The target is a peptidase MA superfamily protein from Bacillales.

Target sequence: MEKGTPERDFKQMIKSVNDNDEAVFMSYQNENNPIFYKEQKRWIEEAIFKKGQGSSLTVDFENFEKETDTTGTVTLKVDMTTPGNGSSTNYIKYQTIRVNDKWVLNDVPFEEMKSETENITVYYNQGEEEAAKKTLKDATDIVNYYKKKFSWNPGPLSIKLYPTPGEVSATVPWVSLAGWNEGGESIEITTELTKEIFRFLTHELTHKMLGDLTNDNASIYIQEGFASYLEISVYRDENGEVQFDPNRAKEMTTLSLKKKKSVKTIEELGNIDYTDPEGSMYRDGFLLFNYLIETNGLDKFFEMIHCLSKFDYIDKRGEHKMDKTQERTVEAIEKIYGPAGDVSSNCQAFYSK

Starting minibinder: RLNIRYMIRQKVLELEVLLENGDGDSEEVKEQIEVIEELLEDMIKIFKQRGEDSEELEELYEIMKDADESEYQDVLKKLEEVFF

Predicted complex (target, then binder):
């Protein structure tokens, strides 16, 4: 009965995950690492939400490697099954430290690389310096473009690189992810597909930008719609310069509608989360965003974005965040574009040709 | 937020754009197929780790690896059946 051993502390943390006990789970996270601490709060709230939506999730303690009397590393195994999205077993290795006779998690033991021109830090695993250099260059160029194009003025940006999609997935949690971002948190991407890093960054930096510009109040279908649109439309030209081509998005709407004619309403999208096997927040969010831009222009969309910025930050994540962002997004849409039902009907009519 | 299934779906749509334009760079088509292959390989690993039946994905992966340009339309149709 030895208090403050790693084995006892990690067993208690794991039990708290199984018991949906957020307070106990958070007591095993390093408060003195505020970005990581915030990300772990989102982690447990997301885990609880996804289990409430029918997913299964288990965490096991795989390995502890002591480095000093007060430091070490722990490998966690995260097993997850989601309806319609399959199963996964993912591993993540965290530094652990002893604080006041208690072992807590302190994030992956990352190396750091900083931009000379933007306030951007890339965190990467030892041996991945080349991927980190590419990430830093691509992120710097994209951020510069987004600042000019969208009048975005970001604070410090943190980008965490993980060697595999499984590691990204373990930190969310999810079954299969290559990238992630939520407001006030780091941008996460895998380095497994190095040719795709630019594209991953256009997508995840758009989430970061929307989080900043809306005080993290936009619904997931607005988030994924805009992120998908910029992922498709933003590219490097022959000279390596970042450019924007909305015709790429227009081609995608034609093909998307060829695969499936129906277009979901704003009300339907408000009830859809990442467990949706059709990925409607991506497809129908993209169609909604394209409709709004085609008929009303980008300036009007950013008026709606600024309406969202007026709401308070939503501290509780998962189900509570989804309900509140939907309510606030509908309010902002209605202020700028008119009744949400009419916007949905007009969007459907726009694509019904 | 880059779900792997979403990424495959996007790459499949973009592959269709490249093939329907008919004058697309053949290197660009090959690069798209390679990205789809890597994402599919990740999914196969996940299915095998959990003991789930990965036979359909493995068959698709092998077909893609061996395909030449004359087979790309057939590859596209099979991808659409699995992911759409």
């Amino acid at each position: 009965m030895e208090k403050g051993t790693p084995e006892r502390d990690f067993k208690q943390m794991i039990k708290s995950v199984n018991d949906n006990d957020e307070a106990v789970f958070m007591s095993y996270q390093n408060e003195n690492n505020p970005i990581f601490y915030k990300e772990q709060k989102r982690w447990i709230e997301e885990a609880i939400f996804k289990k409430g939506q029918g997913s299964s999730l288990t965490v096991d303690f795989e390995n502890f490697e002591k480095e000093t009397d007060t430091t070490g590393t722990v490998t966690l195994k995260v097993d997850m099954t989601t309806p319609g999205n399959g199963s996964s077993t993912n591993y993540i290795k965290y530094q652990t430290i002893r604080v006041n006779d208690k072992w807590v998690l302190n994030d992956v033991p990352f190396e750091e690389m900083k931009s000379e021109t933007e306030n951007i830090t890339v965190y990467y695993n030892q041996g991945e310096e080349e991927a980190a250099k590419k990430t830093l260059k691509d992120a710097t160029d994209i951020v510069n473009y987004y600042k000019k194009k969208f009048s975005w003025n970001p604070g410090p940006l943190s980008i965490k690189l993980y060697p595999t999609p499984g590691e990204v997935s373990a930190t969310v949690p999810w079954v299969s992810l290559a990238g992630w971002n939520e407001g006030g948190e780091s941008i996460e991407i895998t380095t497994e597909l190095t040719k795709e890093i630019f594209r991953f960054l256009t997508h995840e930096l758009t989430h970061k930008m929307l989080g900043d510009l809306t005080n993290d109040n936009a619904s997931i279908y607005i988030q994924e719609g805009f992120a998908s649109y910029l992922e498709i439309s933003v590219y490097r030209d022959e000279n390596g310069e970042v450019q924007f081509d909305p015709n790429r998005a227009k081609e995608m709407t034609t093909l998307s509608l060829k695969k499936k004619k129906s277009v979901k309403t704003i009300e339907e999208l408000g009830n859809i989360d990442y467990t949706d096997p059709e990925g409607s927040m991506y497809r129908d969010g993209f169609l909604l965003f394209n409709y709004l831009i085609e008929t009303n222009g980008l300036d009007k969309f950013f008026e709606m974005i600024h309406c969202l910025s007026k709401f308070d930050y939503i501290d509780k994540r998962g189900e509570h965040k989804m309900d509140k962002t939907q309510e606030r997004t509908v309010e902002a849409i209605e202020k700028i574009y008119g009744p949400a039902g009419d916007v949905s009907s007009n969007c459907q009519a726009f694509y019904s040709k | 937020r880059l779900n792997i299934r979403y990424m495959i779906r996007q790459k499949v749509l973009e592959l269709e754009v490249l093939l329907e334009n008919g004058d697309g760079d053949s290197e660009e088509v090959k690069e798209q197929i390679e990205v789809i292959e890597e994402l599919l390989e990740d999914m196969i690993k996940i299915f095998k780790q959990r003991g789930e039946d990965s036979e359909e994905l493995e068959e698709l992966y092998e077909i893609m690896k061996d395909a030449d340009e004359s087979e790309y339309q057939d590859v596209l149709k099979k991808l659409e059946e699995v992911f759409f």

All structures and binding effects described here were computed, and none was measured.

Round 1 changed the binder's L to F at position 2, D to W at 42 and E to V at 52. The result was expected to be a weaker binder. L2 had rested against the target's A178, G179, F200, H203 and E204. The larger ring reached R199 and E231 but lost E204, suggesting a poorer fit. W42 gained nonpolar contacts and V52 made no steady ones, so the cause remained uncertain.

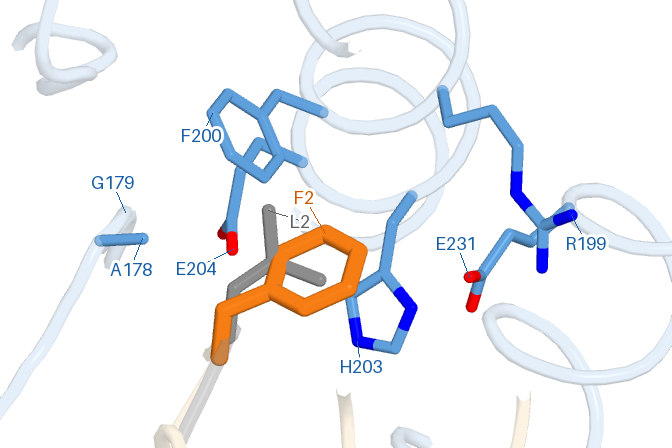
L to F at position 2 near the target's F200, H203 and E204, with the old side chain gray, the new one orange and target residues blue. Throughout, dashed lines are the polar contacts of just the one model drawn; some don't hold up in repeat predictions, and the text doesn't count them.

Round 2 tried R to W at position 1, Y to W at 6 and M to I at 7, giving a weaker predicted binder. R1 had lain against the target's W180, H207 and Y274, hydrogen bonding to Y274 and the N181 backbone. Tryptophan kept aromatic packing but lost those bonds. W6 also gave up tyrosine's hydrogen bonds to the target's S228 and E231, and I7 no longer touched A178.

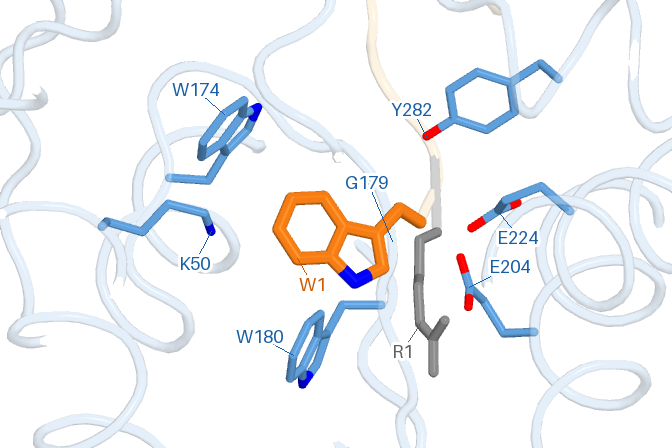
R to W at position 1, with the target's W174, W180 and Y282.

Round 3 combined R to H at position 9, K to R at 11, E to G at 38 and R to W at 50. Weaker binding was expected. H9 lost arginine's hydrogen bonds to the target backbone at P277 and E278, and G38 lost contact with L193. R11 kept the salt bridge to the target's E196, while W50 extended from S87 onto N85 and G86, apparently without offsetting the losses.

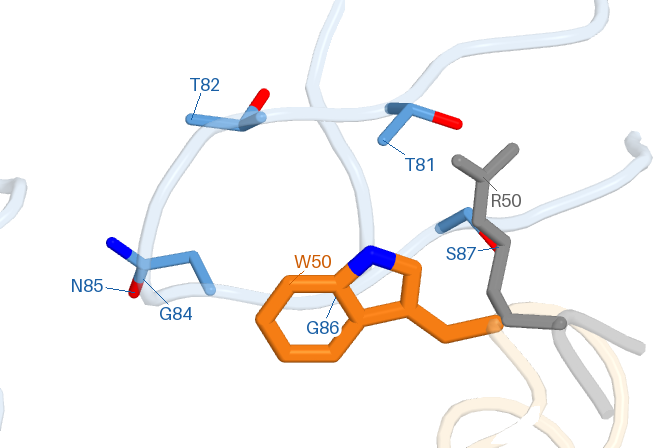
R to W at position 50 beside the target's N85, G86 and S87, with the old binder overlaid on the new pose.

In round 4, Y to F at position 6, R to L at 9 and D to S at 42 left predicted binding about the same. Both first-helix substitutions removed hydrogen bonds, though F6 found packing along the target's P277 to G279. S42 replaced a like-charge encounter with the target's E192 by a hydrogen bond. Gains may have balanced losses, but R9's bonds appeared dispensable.

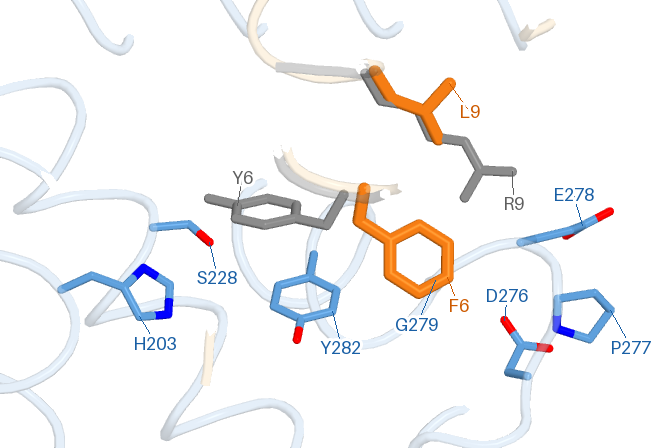
Y to F at position 6 and R to L at 9, near the target's P277, E278 and Y282.

Round 5 introduced R to E at position 1, L to A at 2, E to K at 16 and D to N at 42. This design was expected to be a far weaker binder. The pose shifted, and the binder's opening residues lost their packing and hydrogen bonds, only grazing the target. Glutamate probably suited the acidic neighborhood of the target's E204 poorly, and alanine offered little to bury. K16 also forfeited salt bridges to the target's K258 and K259.

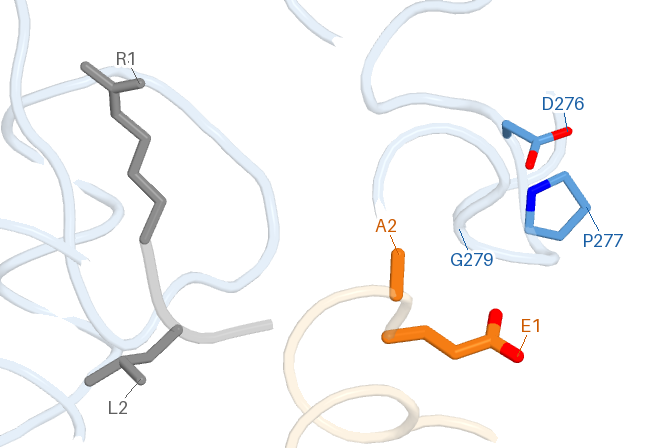
R to E at position 1 and L to A at 2, near the target's D276, P277 and G279, with the old binder overlaid on the new pose.

Round 6 made R to L at position 1, M to F at 7 and E to Y at 34, and the prediction was again a weaker binder. Like tryptophan, L1 packed against the target's W180 and Y274 without arginine's side-chain hydrogen bonds, suggesting that nonpolar bulk was not enough there. F7 traded the target's A178 for E196 and R199, and Y34 found no lasting partner.

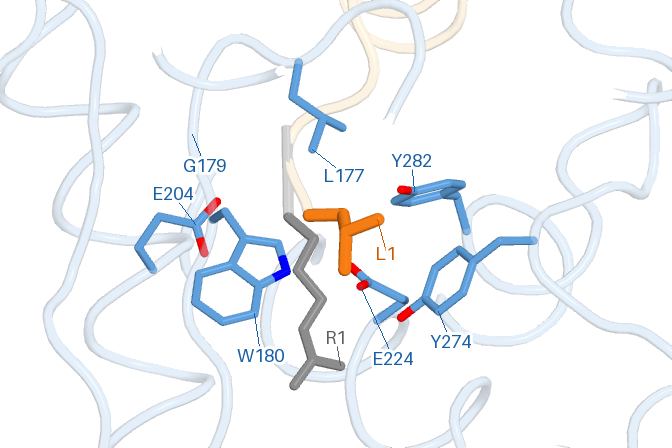
R to L at position 1, with the target's L177, W180 and Y274.

Round 7 brought L to I at position 2, N to P at 3 and Y to Q at 6. Expected binding was essentially unchanged. I2 preserved leucine's packing and its backbone pairing with the target's A178 and G179. P3 added the target's L177 to the existing Y282 contact, whereas Q6 retained only Y282. The added nonpolar contact may have compensated for losing the ring.

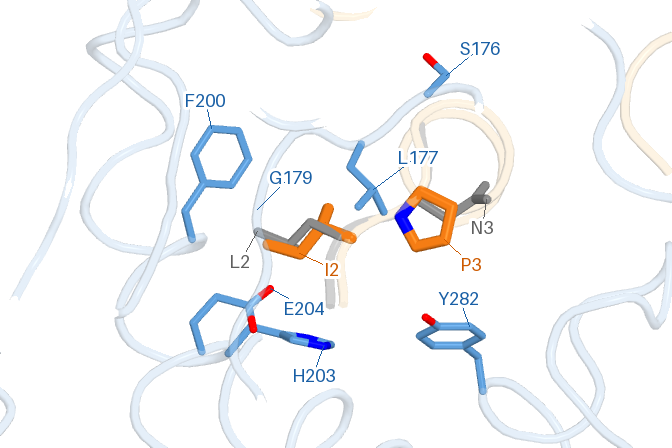
L to I at position 2 and N to P at 3, near the target's L177, F200 and Y282.

With I to V at position 4, L to Q at 39 and Q to R at 49, round 8 was expected to be a much weaker binder. The shorter V4 touched the target's L177 but no longer P165. Q39 still met the target's L193, now placing a polar amide against a hydrophobic side chain. R49 gained a hydrogen bond to the target's T89 backbone. These modest changes did not fully explain so large a drop.

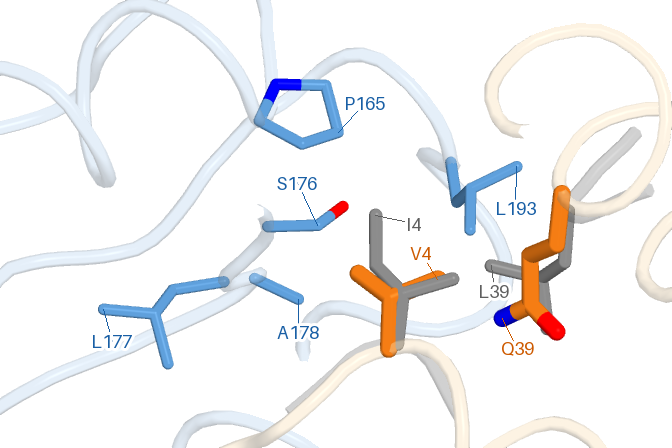
I to V at position 4 and L to Q at 39, with the target's P165, L177 and L193.

Round 9 changed I to L at position 4, L to A at 13, E to M at 14 and E to D at 16, yielding a weaker expected binder. L4 only brushed the target's S176, and A13 lost L255 and K259. M14 gave up the salt bridge to the target's R199, while D16 lost those to K258 and K259 and sat near the like-charged E251. Any of these could have contributed.

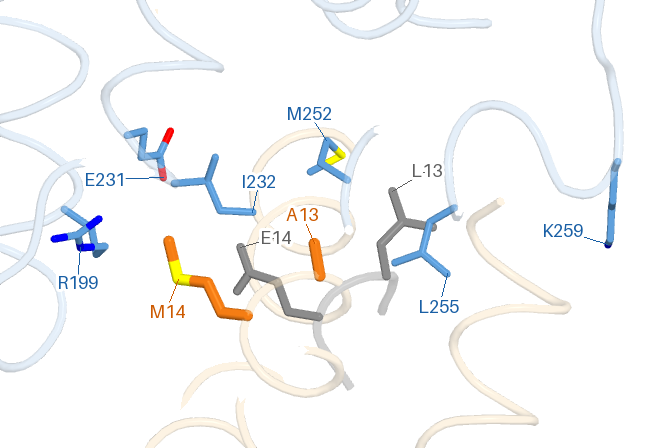
L to A at position 13 and E to M at 14, near the target's R199, M252 and L255.

Round 10 tested E to D at position 16, E to K at 34 and L to R at 39. A far weaker binder was predicted. The shorter D16 kept its salt bridge to the target's K259 but lost K258 and L255. K34, like the glutamate before it, hardly met the target. R39 largely left the target's L193, which, together with round 8, suggested that position 39 preferred a hydrophobic residue.

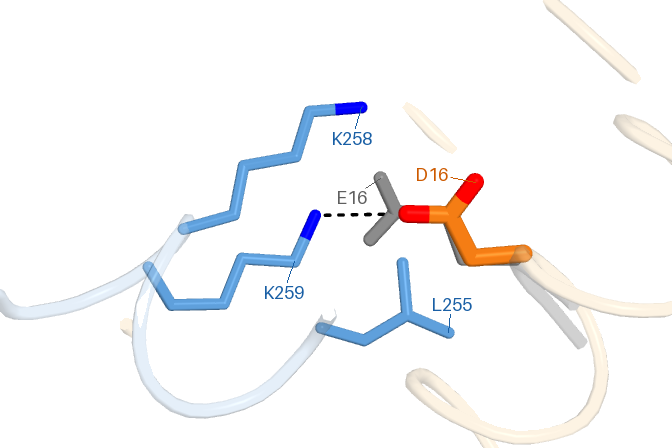
E to D at position 16, with the target's L255, K258 and K259.

Round 11 combined N to P at position 3, R to G at 50 and E to N at 80. It was expected to be a stronger binder and became the best design so far, carrying all three substitutions forward. P3 again packed against the target's L177 and Y282, and its ring may have stiffened the terminal loop. G50 nearly abandoned the target's S87, and N80 exchanged a salt bridge to K259 for a hydrogen bond. The binder's R5 gained bonds to the target backbone at G84 and P277. Since proline had also appeared in the neutral round 7, it could not be credited alone.

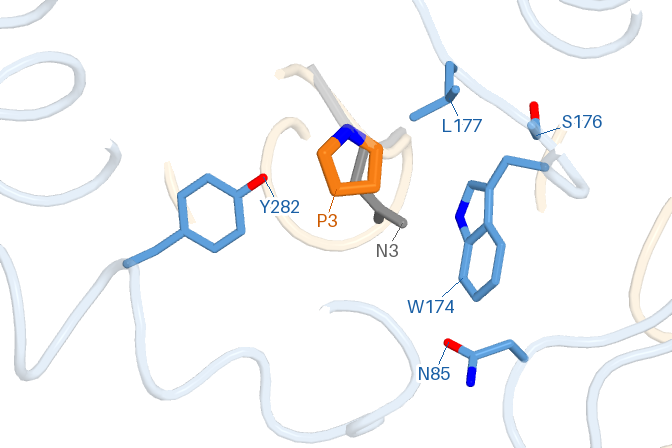
N to P at position 3, with the target's W174, L177 and Y282.

Round 12 added N to R at position 21, E to T at 37 and E to Q at 52, with no clear change in predicted binding. R21 turned a hydrogen bond with the target's E251 into a salt bridge. Q52 moved its hydrogen bond from the target's G84 backbone to G86, and position 37 still had no steady contact. These polar exchanges seemed to offer little.

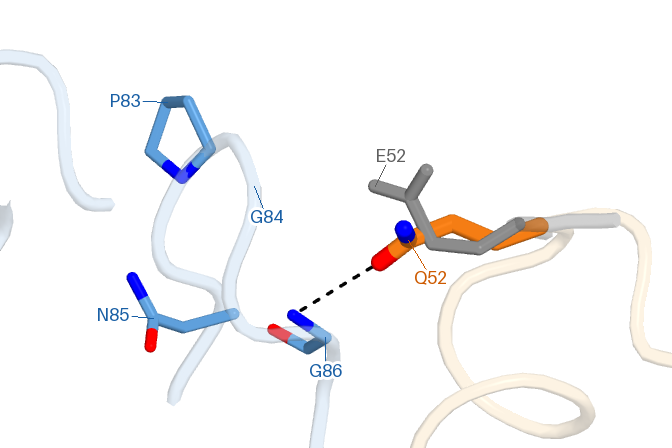
E to Q at position 52, beside the target's G84, N85 and G86.

Round 13 made L to I at position 2, I to L at 4, D to I at 42 and I to E at 46. Expected to be a stronger binder, it became the best design so far with all four retained. I2 kept leucine's contacts. L4 packed against the target's P165, L177 and A178, where isoleucine had touched only S176. I42 removed a negative charge beside the target's E192 and packed on P165 and L193, while E46 replaced packing on S176 with a hydrogen bond. Better coverage of this nonpolar patch plausibly helped, although L4 in round 9 and the hydrophobic W42 in round 1 had accompanied losses, so context probably mattered.

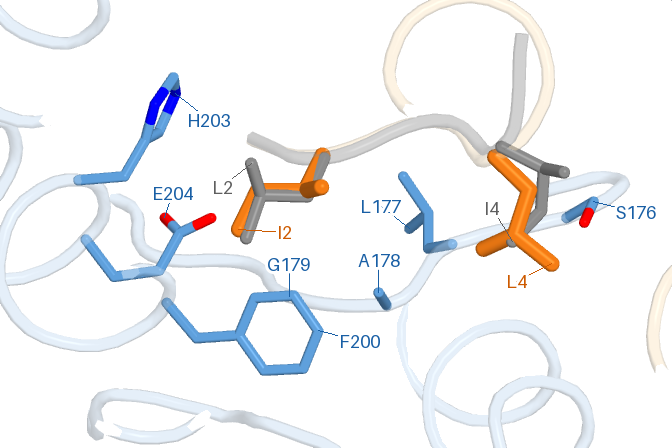
L to I at position 2 and I to L at 4, near the target's L177, A178 and F200.

Round 14 tried V to I at position 17, K to R at 45 and Q to R at 49. It was expected to bind about as well as the best design so far and was not kept. I17 added packing on the target's M252, R45 formed a salt bridge with E192, and R49 added a hydrogen bond to N90. The contacts did not explain why these additions brought no gain.

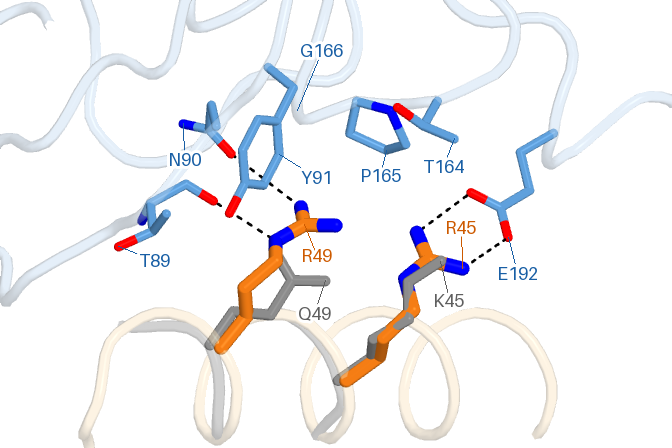
Q to R at position 49 and K to R at 45, with the target's T89, N90 and E192.

The best design overall came from round 13, retained the substitutions from round 11, and was expected to be a far stronger binder than the start.

Final sequence: RIPLRYMIRQKVLELEVLLENGDGDSEEVKEQIEVIEELLEIMIKEFKQGGEDSEELEELYEIMKDADESEYQDVLKKLNEVFF

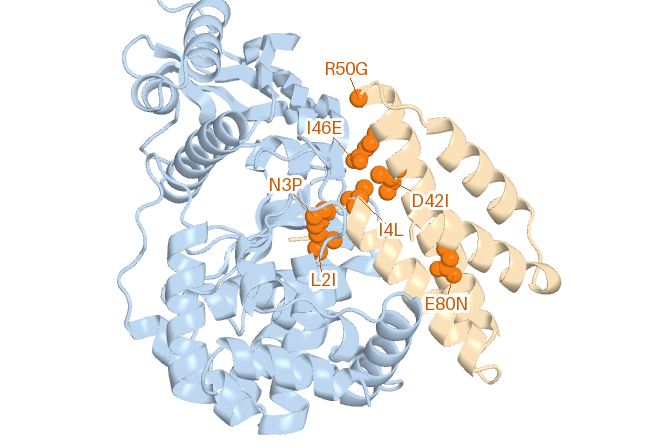
The final complex, with the target pale blue, the binder pale orange and side chains differing from the start as orange spheres.

Although every round tested substitutions in groups, the predictions favored a consistent pattern. The binder's N-terminus anchored it, with arginine at position 1 packing and hydrogen bonding around the target's W180 and Y274, leucine or isoleucine at 2 against F200 and H203, and proline at 3 against L177 and Y282. Medium-sized hydrophobic residues at binder positions 4, 7, 39 and 42 suited the target surface around P165, L177, L193 and F200. Along the first helix, the predictions favored keeping L13 against the target's M252 and L255, and glutamates at 14 and 16 facing R199 and K259. Binder positions 6 and 9 tolerated some change, and extra peripheral polar contacts added little. The predictions argued against replacing R1, putting alanine or phenylalanine at 2, shortening residue 4 or 13, shortening or reversing the charge of E16, and making position 39 polar.